# Fitting a nanobody to a DUF1801 domain-containing protein

How does a binder cover a surface where aromatic rings and methionines lie among positively charged side chains? This site on a DUF1801 domain-containing protein spreads that mixture across strands and loops, and burying its oily patches risks depriving nearby charges of water.

Target sequence: MPATIEEFNRGLDGTIAEVARKLEPLIGRGLPGSEAKVWHGHPVWFRGKDPLVGYKPYPRFVTLMFWQGQQFADPGDLKPASNQMAVIKYASPDEVDEAAVLEWARQAQSLAAE

Starting nanobody: QVQLQESGGGLVQAGGSLRLSCKASGISSDDYDMTWYRQAPGKERELVALIDFAGDTDTVDSVKGRFTISRDNVQNTVYLEMNNLKPEDTAVYYCNAFSWEDFPYYWGQGTQVTVSS

Predicted complex (target, then binder):
Amino acid sequence: MPATIEEFNRGLDGTIAEVARKLEPLIGRGLPGSEAKVWHGHPVWFRGKDPLVGYKPYPRFVTLMFWQGQQFADPGDLKPASNQMAVIKYASPDEVDEAAVLEWARQAQSLAAE
Amino acid sequence: QVQLQESGGGLVQAGGSLRLSCKASGISSDDYDMTWYRQAPGKERELVALIDFAGDTDTVDSVKGRFTISRDNVQNTVYLEMNNLKPEDTAVYYCNAFSWEDFPYYWGQGTQVTVSS
Repeated sequence: MPATIEEFNRGLDGTIAEVARKLEPLIGRGLPGSEAKVWHGHPVWFRGKDPLVGYKPYPRFVTLMFWQGQQFADPGDLKPASNQMAVIKYASPDEVDEAAVLEWARQAQSLAAE
Repeated sequence: QVQLQESGGGLVQAGGSLRLSCKASGISSDDYDMTWYRQAPGKERELVALIDFAGDTDTVDSVKGRFTISRDNVQNTVYLEMNNLKPEDTAVYYCNAFSWEDFPYYWGQGTQVTVSS
């Protein structure tokens, strides 16, 4: 069982691995000072005890999820989910809008600081 | 208490069909990513098919075109329609529920599928 996000991503294959390798540094850049770890088998970034952002790879896509995504002032293409969560799915690295991911991570950072 | 109960397994000849059911209780299955996994003897458990909380589906390449996952929200049940079964599909099939909010995986006890040549 992978102990770090880097080890987790290294176990992925093909386009799914490419998506994860794009997402990890963008999320980290938008959430400076967050604790990043594998939590319940998935990469998650925390502020204290609070999970903020995570992703879960499936065979054909990666789901990126923000726990407070419905509170974002600029949610872009995020789809609302249960409670305050919002998600987006990526089937290939070309679908990853890097500026959008960075901005969503920054919005999550700002909400957590309140 | 959350419970997932699989049914519909059995013995079938190659080329045959089965429909597996996963009846959920204690949760609403449409709030969860619902997944079928399988485990053959001596092998690791592998994901077979997914229907996520938004209703989007996916299947692994080895069963693409042969297996279809679906959900009936009235019956709170997830199905796996398995067609053109092959001996290599022989495994115990498990239903799994995952939610980002509560983070425990819920597992069923499994149902045996045996495909004879």

Residues are numbered sequentially along each chain, not by an antibody scheme. All structures and binding outcomes here are computer predictions, not measurements. Each candidate is built on, and compared with, the best design so far: the current lead.

## CDR3 and the neighboring aromatic patch

How does methionine in place of the binder's Phe103 rate? Beneficial, the prediction says, and it is kept. Both CDR3 side chains rest against the target's Trp39 and His40, though methionine lacks the ring's contact with Trp67. A flexible chain may settle more easily among these rings.

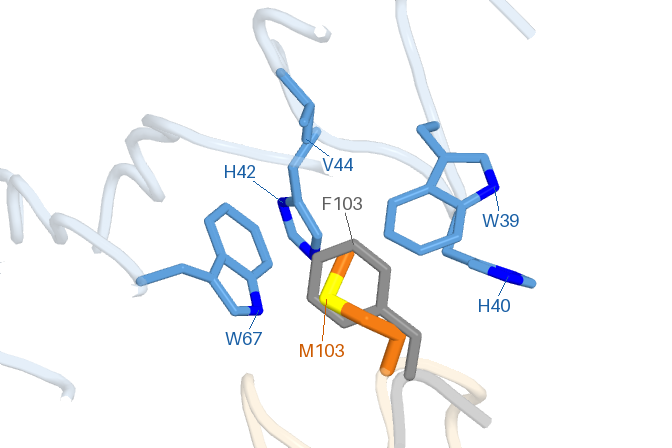
Methionine (orange) in place of Phe103 (gray), with target residues including Trp39, His40 and Trp67 in blue. The close-ups each come from a single predicted structure, whose polar contacts are dashed; the description keeps to bonds found in a majority of the models.

Is tyrosine in place of Phe98 in CDR3 predicted to improve on the current lead? No, it is roughly equal, so phenylalanine stays. Either ring lies against the target's His42 and Lys56. Tyrosine adds a hydrogen bond to His42, but the binder's Tyr105 loses its own, perhaps cancelling the gain.

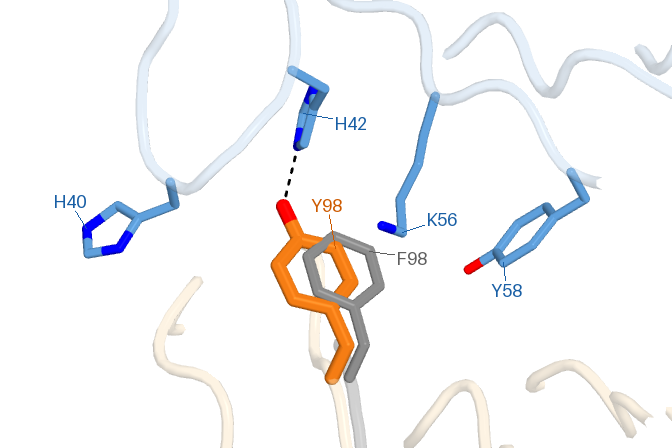
Tyrosine in place of Phe98, near the target's His42 and Lys56.

Should we worry about methionine in place of Trp100 in CDR3? Yes, binding is predicted to worsen greatly. Tryptophan spreads across the target's Gly54, Tyr55, Lys56, Met65, Trp67 and Met85, whereas the candidate cannot be placed reliably. A slender chain probably cannot fill the space of that broad ring.

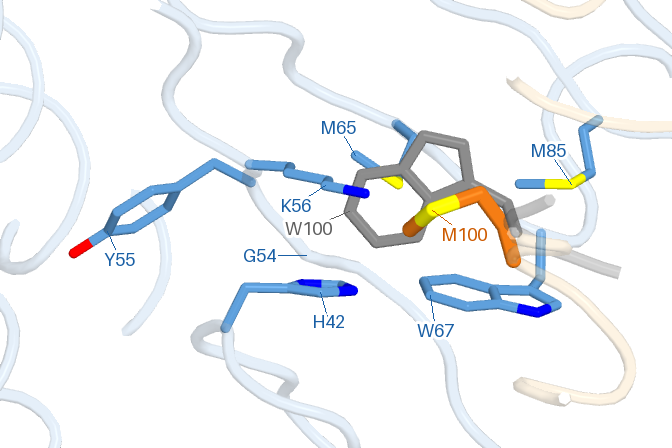
Methionine in place of Trp100, with the target's Lys56, Met65, Trp67 and Met85.

How do glutamate in place of the binder's Asp33, phenylalanine in place of Leu50 and leucine in place of Phe98 rate together? Very harmful, most likely. In the current lead, Asp33 hydrogen-bonds to the target's Tyr58, Leu50 touches its Tyr58 and Phe61, and Phe98 meets its His42 and Lys56. With every CDR altered, no dependable arrangement emerges, and no single change can be blamed.

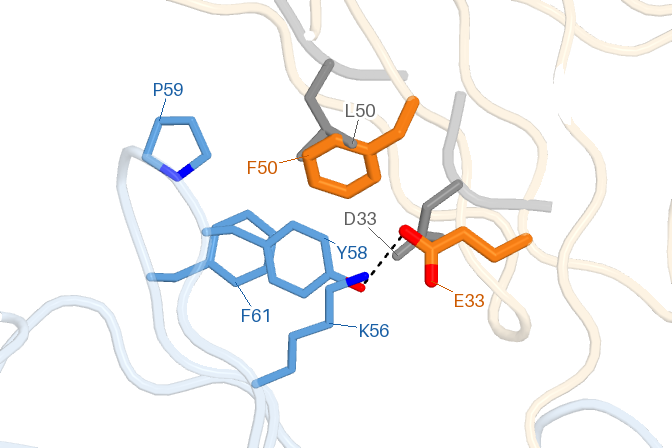
Glutamate in place of Asp33 and phenylalanine in place of Leu50, near the target's Tyr58 and Phe61.

Is leucine in place of Tyr105 in CDR3 a predicted improvement? No, a step backward. Tyrosine hydrogen-bonds to the target's His42 and Lys56, while the candidate's placement is uncertain. A purely oily side chain may suit this polar spot poorly.

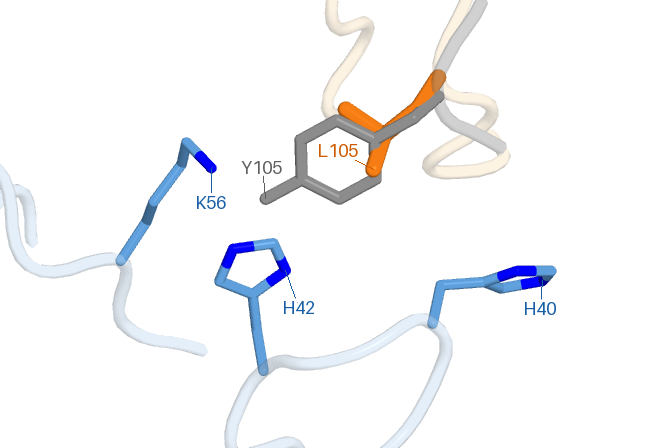
Leucine in place of Tyr105, with the target's His42 and Lys56.

## CDR2 and its companion loops

Is isoleucine in place of Phe53 in CDR2 cause for concern? No, it is expected to enhance binding, and it is carried forward. Isoleucine keeps the contacts with the target's Ala81 and Val87 and adds Met85. Elsewhere the binder gains contact with the target's Lys79 and Ser82, while its own Trp100 loses some packing. The smaller, branched chain may let the loops reseat.

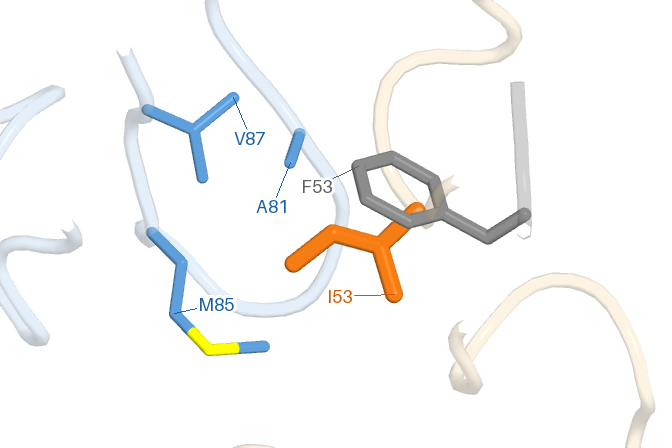
Isoleucine in place of Phe53, beside the target's Ala81, Met85 and Val87.

How should we rate histidine in place of Ser99 with arginine in place of both Glu101 and Pro104, all in CDR3? Beneficial, by prediction, and all are kept. Position 99 makes no lasting contact either way. Arg101 hydrogen-bonds to the backbone of the target's Asn83, a residue glutamate also bonded. Unlike proline, Arg104 touches and hydrogen-bonds to the target's His40. This candidate alone cannot divide the credit.

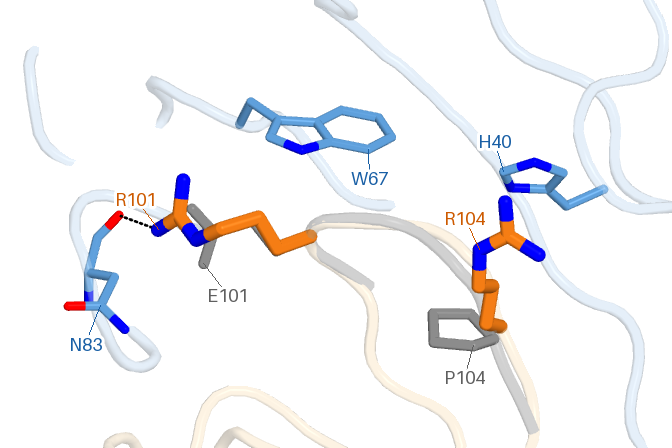
Arginine in place of Glu101 and Pro104, with the target's His40, Trp67 and Asn83.

Would glutamine in place of Asp31 in CDR1, with threonine in place of Leu50 in CDR2, beat the current lead? No, it is predicted to fall behind. Asp31 makes a backbone hydrogen bond to the target's Ser82 and touches its Met85, whereas glutamine only grazes that region. Threonine retains the target's Tyr58 but loses Phe61. Either loss could matter.

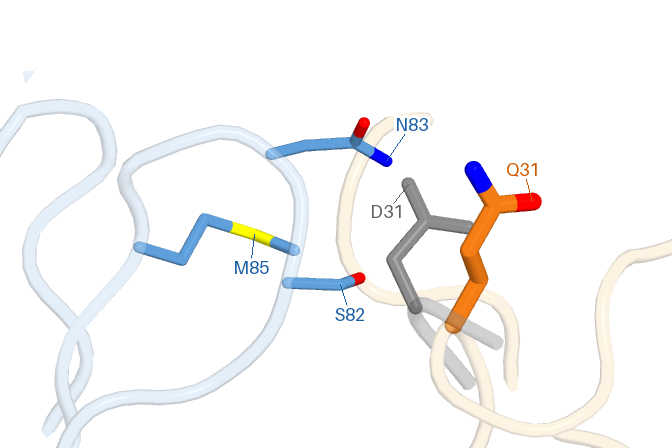
Glutamine in place of Asp31, near the target's Ser82, Asn83 and Met85.

Should proline in place of the binder's Asp52, with tryptophan in place of Phe98, worry us? Yes, predicted binding falls sharply. Proline gives up a salt bridge to the target's Lys89, while tryptophan keeps phenylalanine's partners. The lost charge is a plausible cause, but backbone stiffening or the larger ring could contribute.

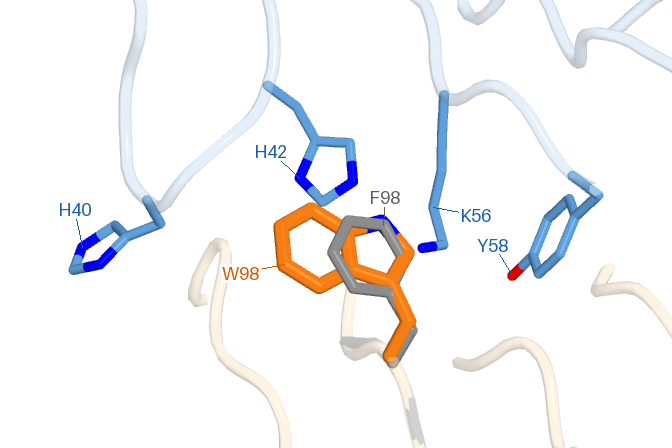
Tryptophan in place of Phe98, beside the target's His42 and Lys56.

How does glutamate in place of Asp58 in CDR2 rate? Harmful, most likely. It keeps the salt bridge to the target's Arg60 and the contact with Phe61, and even adds a bridge to Lys89. However, the binder's Leu47 and Trp100 lose some packing, and Arg101 loses a hydrogen bond. The longer chain may nudge the interface out of register.

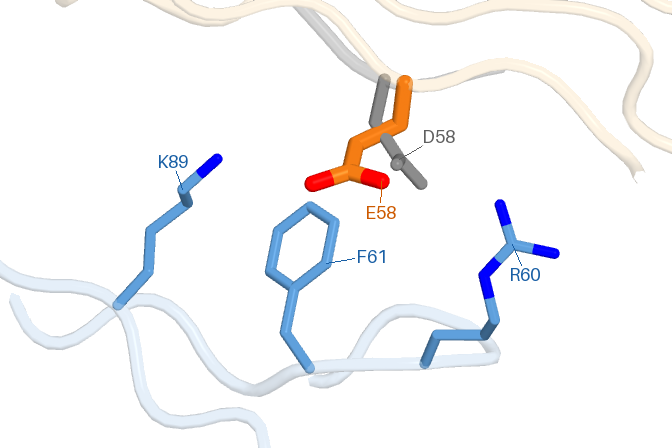
Glutamate in place of Asp58, with the target's Arg60, Phe61 and Lys89.

## The far side of CDR3

Is glycine in place of the binder's Tyr105 predicted to improve on the current lead? Yes, and it is adopted. Tyrosine's hydrogen bonds to the target's His42 and Lys56 disappear, and glycine makes no stable contact, although the binder's Ile53 regains the target's Met85. The contacts do not readily explain the gain. Since leucine fared badly in an earlier background, simply removing the ring seems insufficient.

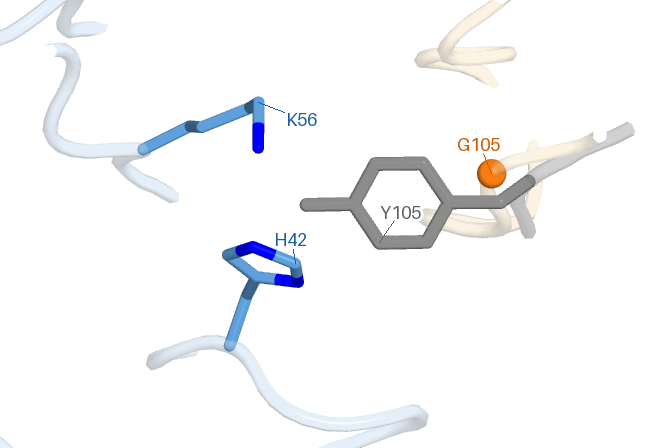
Glycine in place of Tyr105, near the target's His42 and Lys56.

Need we worry about asparagine in place of the binder's Asp102? No, predicted binding is about the same, and aspartate stays. Both hydrogen-bond through their backbone to the target's His40, so the side chain's charge probably matters little.

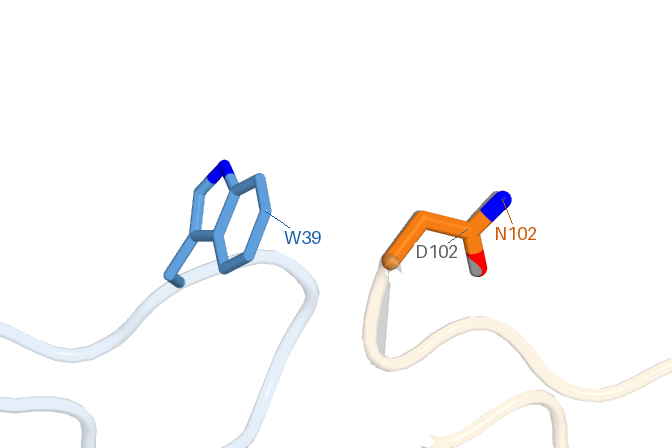
Asparagine in place of Asp102, near the target's Trp39.

What is the verdict on proline in place of the binder's Arg104? Very harmful, according to the prediction. Proline still touches the target's His40 but cannot donate a hydrogen bond, and CDR1 loses contacts with the target's Tyr58, Ser82 and Asn83. This reversal isolates Arg104 as valuable, perhaps for both its bond and its freer backbone.

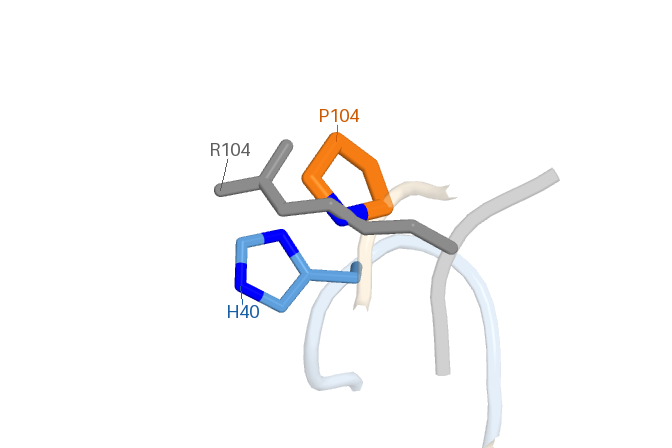
Proline in place of Arg104, beside the target's His40.

## Across the three CDRs

Does valine in place of Ser29 in CDR1 improve predicted binding? No, it comes out roughly level, and serine stays. Neither residue engages the target consistently, which probably explains the indifference.

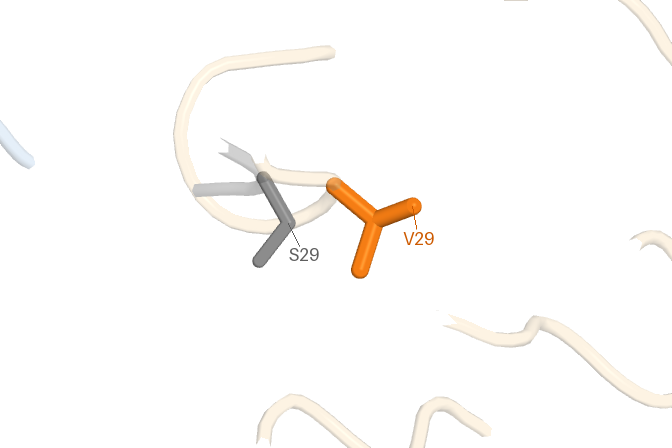
Valine in place of Ser29, with no target residue near enough to draw.

Are glutamate in place of the binder's Asp58, glutamine in place of Phe98 and phenylalanine in place of Asp102 cause for concern? Yes, binding is predicted to be far worse. The original residues engage the target from Arg60 and Phe61 across to His40 and His42, and the candidate finds no trustworthy placement. Glutamate was already unfavorable alone, and losing the ring at 98 may add to the damage.

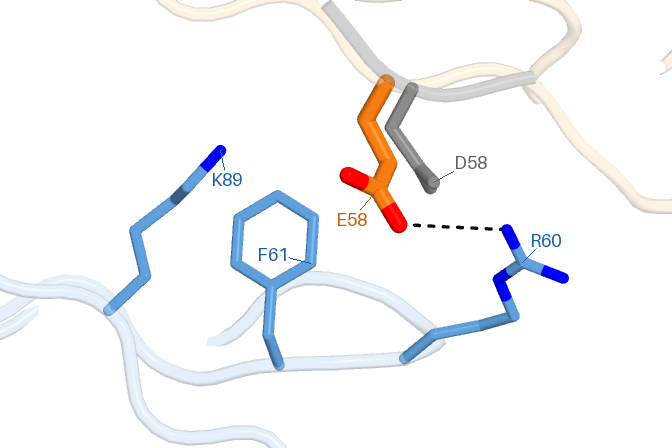
Glutamate in place of Asp58, near the target's Arg60, Phe61 and Lys89.

How do valine in place of the binder's Thr35, glutamate in place of Leu50 and serine in place of Asp102 rate? Very harmful, most likely. Valine rests on the target's Tyr58, which threonine only brushed, and serine preserves the backbone bond to its His40. Glutamate gains a salt bridge to the target's Lys89 but leaves Tyr58, as does the binder's Leu47. A charge on this aromatic patch is suspect, though untested alone.

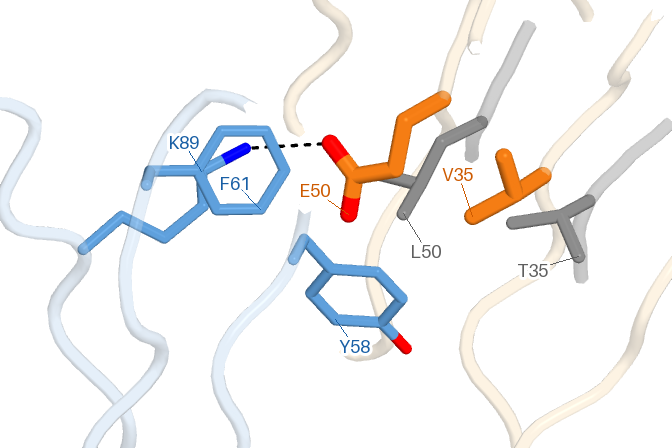
Glutamate in place of Leu50 and valine in place of Thr35, with the target's Tyr58, Phe61 and Lys89.

Is leucine in place of Ala54 in CDR2, with aspartate in place of Gly105 in CDR3, a predicted improvement? Yes, and both are kept. Leucine settles against the target's Lys79, Ala81 and Val87, which alanine hardly reached. Aspartate forms a salt bridge with the target's Lys56, where glycine offered nothing. Either change, or both, may be responsible.

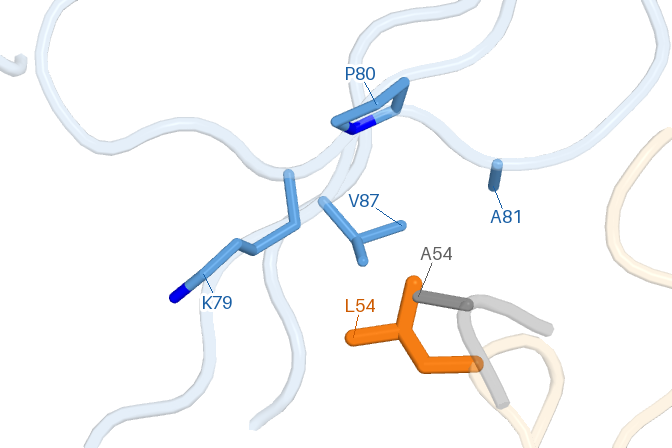
Leucine in place of Ala54, beside the target's Lys79, Pro80, Ala81 and Val87.

## The whole interface

That last candidate is the best overall, predicted to bind far better than the start, with a confidently modelled interface. It carries Ile53, Leu54, His99, Arg101, Met103, Arg104 and Asp105.

Final nanobody: QVQLQESGGGLVQAGGSLRLSCKASGISSDDYDMTWYRQAPGKERELVALIDILGDTDTVDSVKGRFTISRDNVQNTVYLEMNNLKPEDTAVYYCNAFHWRDMRDYWGQGTQVTVSS

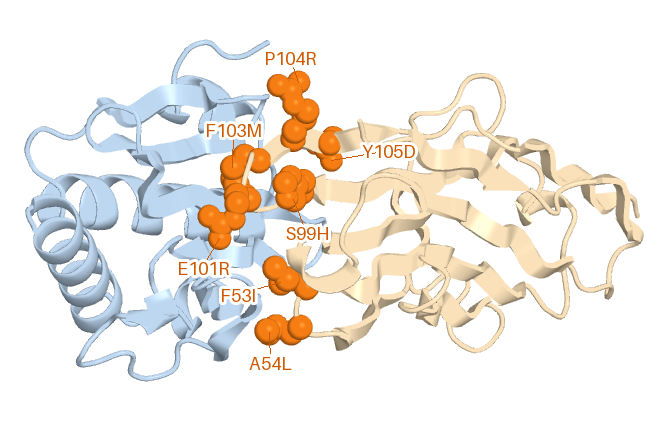
The final complex, with the target pale blue, the binder pale orange and side chains that differ from the start as orange spheres.

In CDR3, the predictions favor a broad tryptophan at 100, phenylalanine or tyrosine at 98, flexible methionine at 103, and arginine at 104 to bond the target's His40. Position 105 does well with glycine, or with aspartate facing the target's Lys56.

In CDR2, they favor leucine at 50 against the target's Tyr58 and Phe61, and aliphatic chains at 53 and probably 54 over its Ala81 and Val87. The best design also retains aspartates at 52 and 56 for the target's Lys89, and at 58 and framework position 61 for its Arg60.

The predictions argue against methionine at 100, proline at 104, leucine at 105 and a longer acid at 58. Combined changes also cast doubt on polar residues at 50 and nonaromatic ones at 98. An extra salt bridge does not by itself ensure better predicted binding.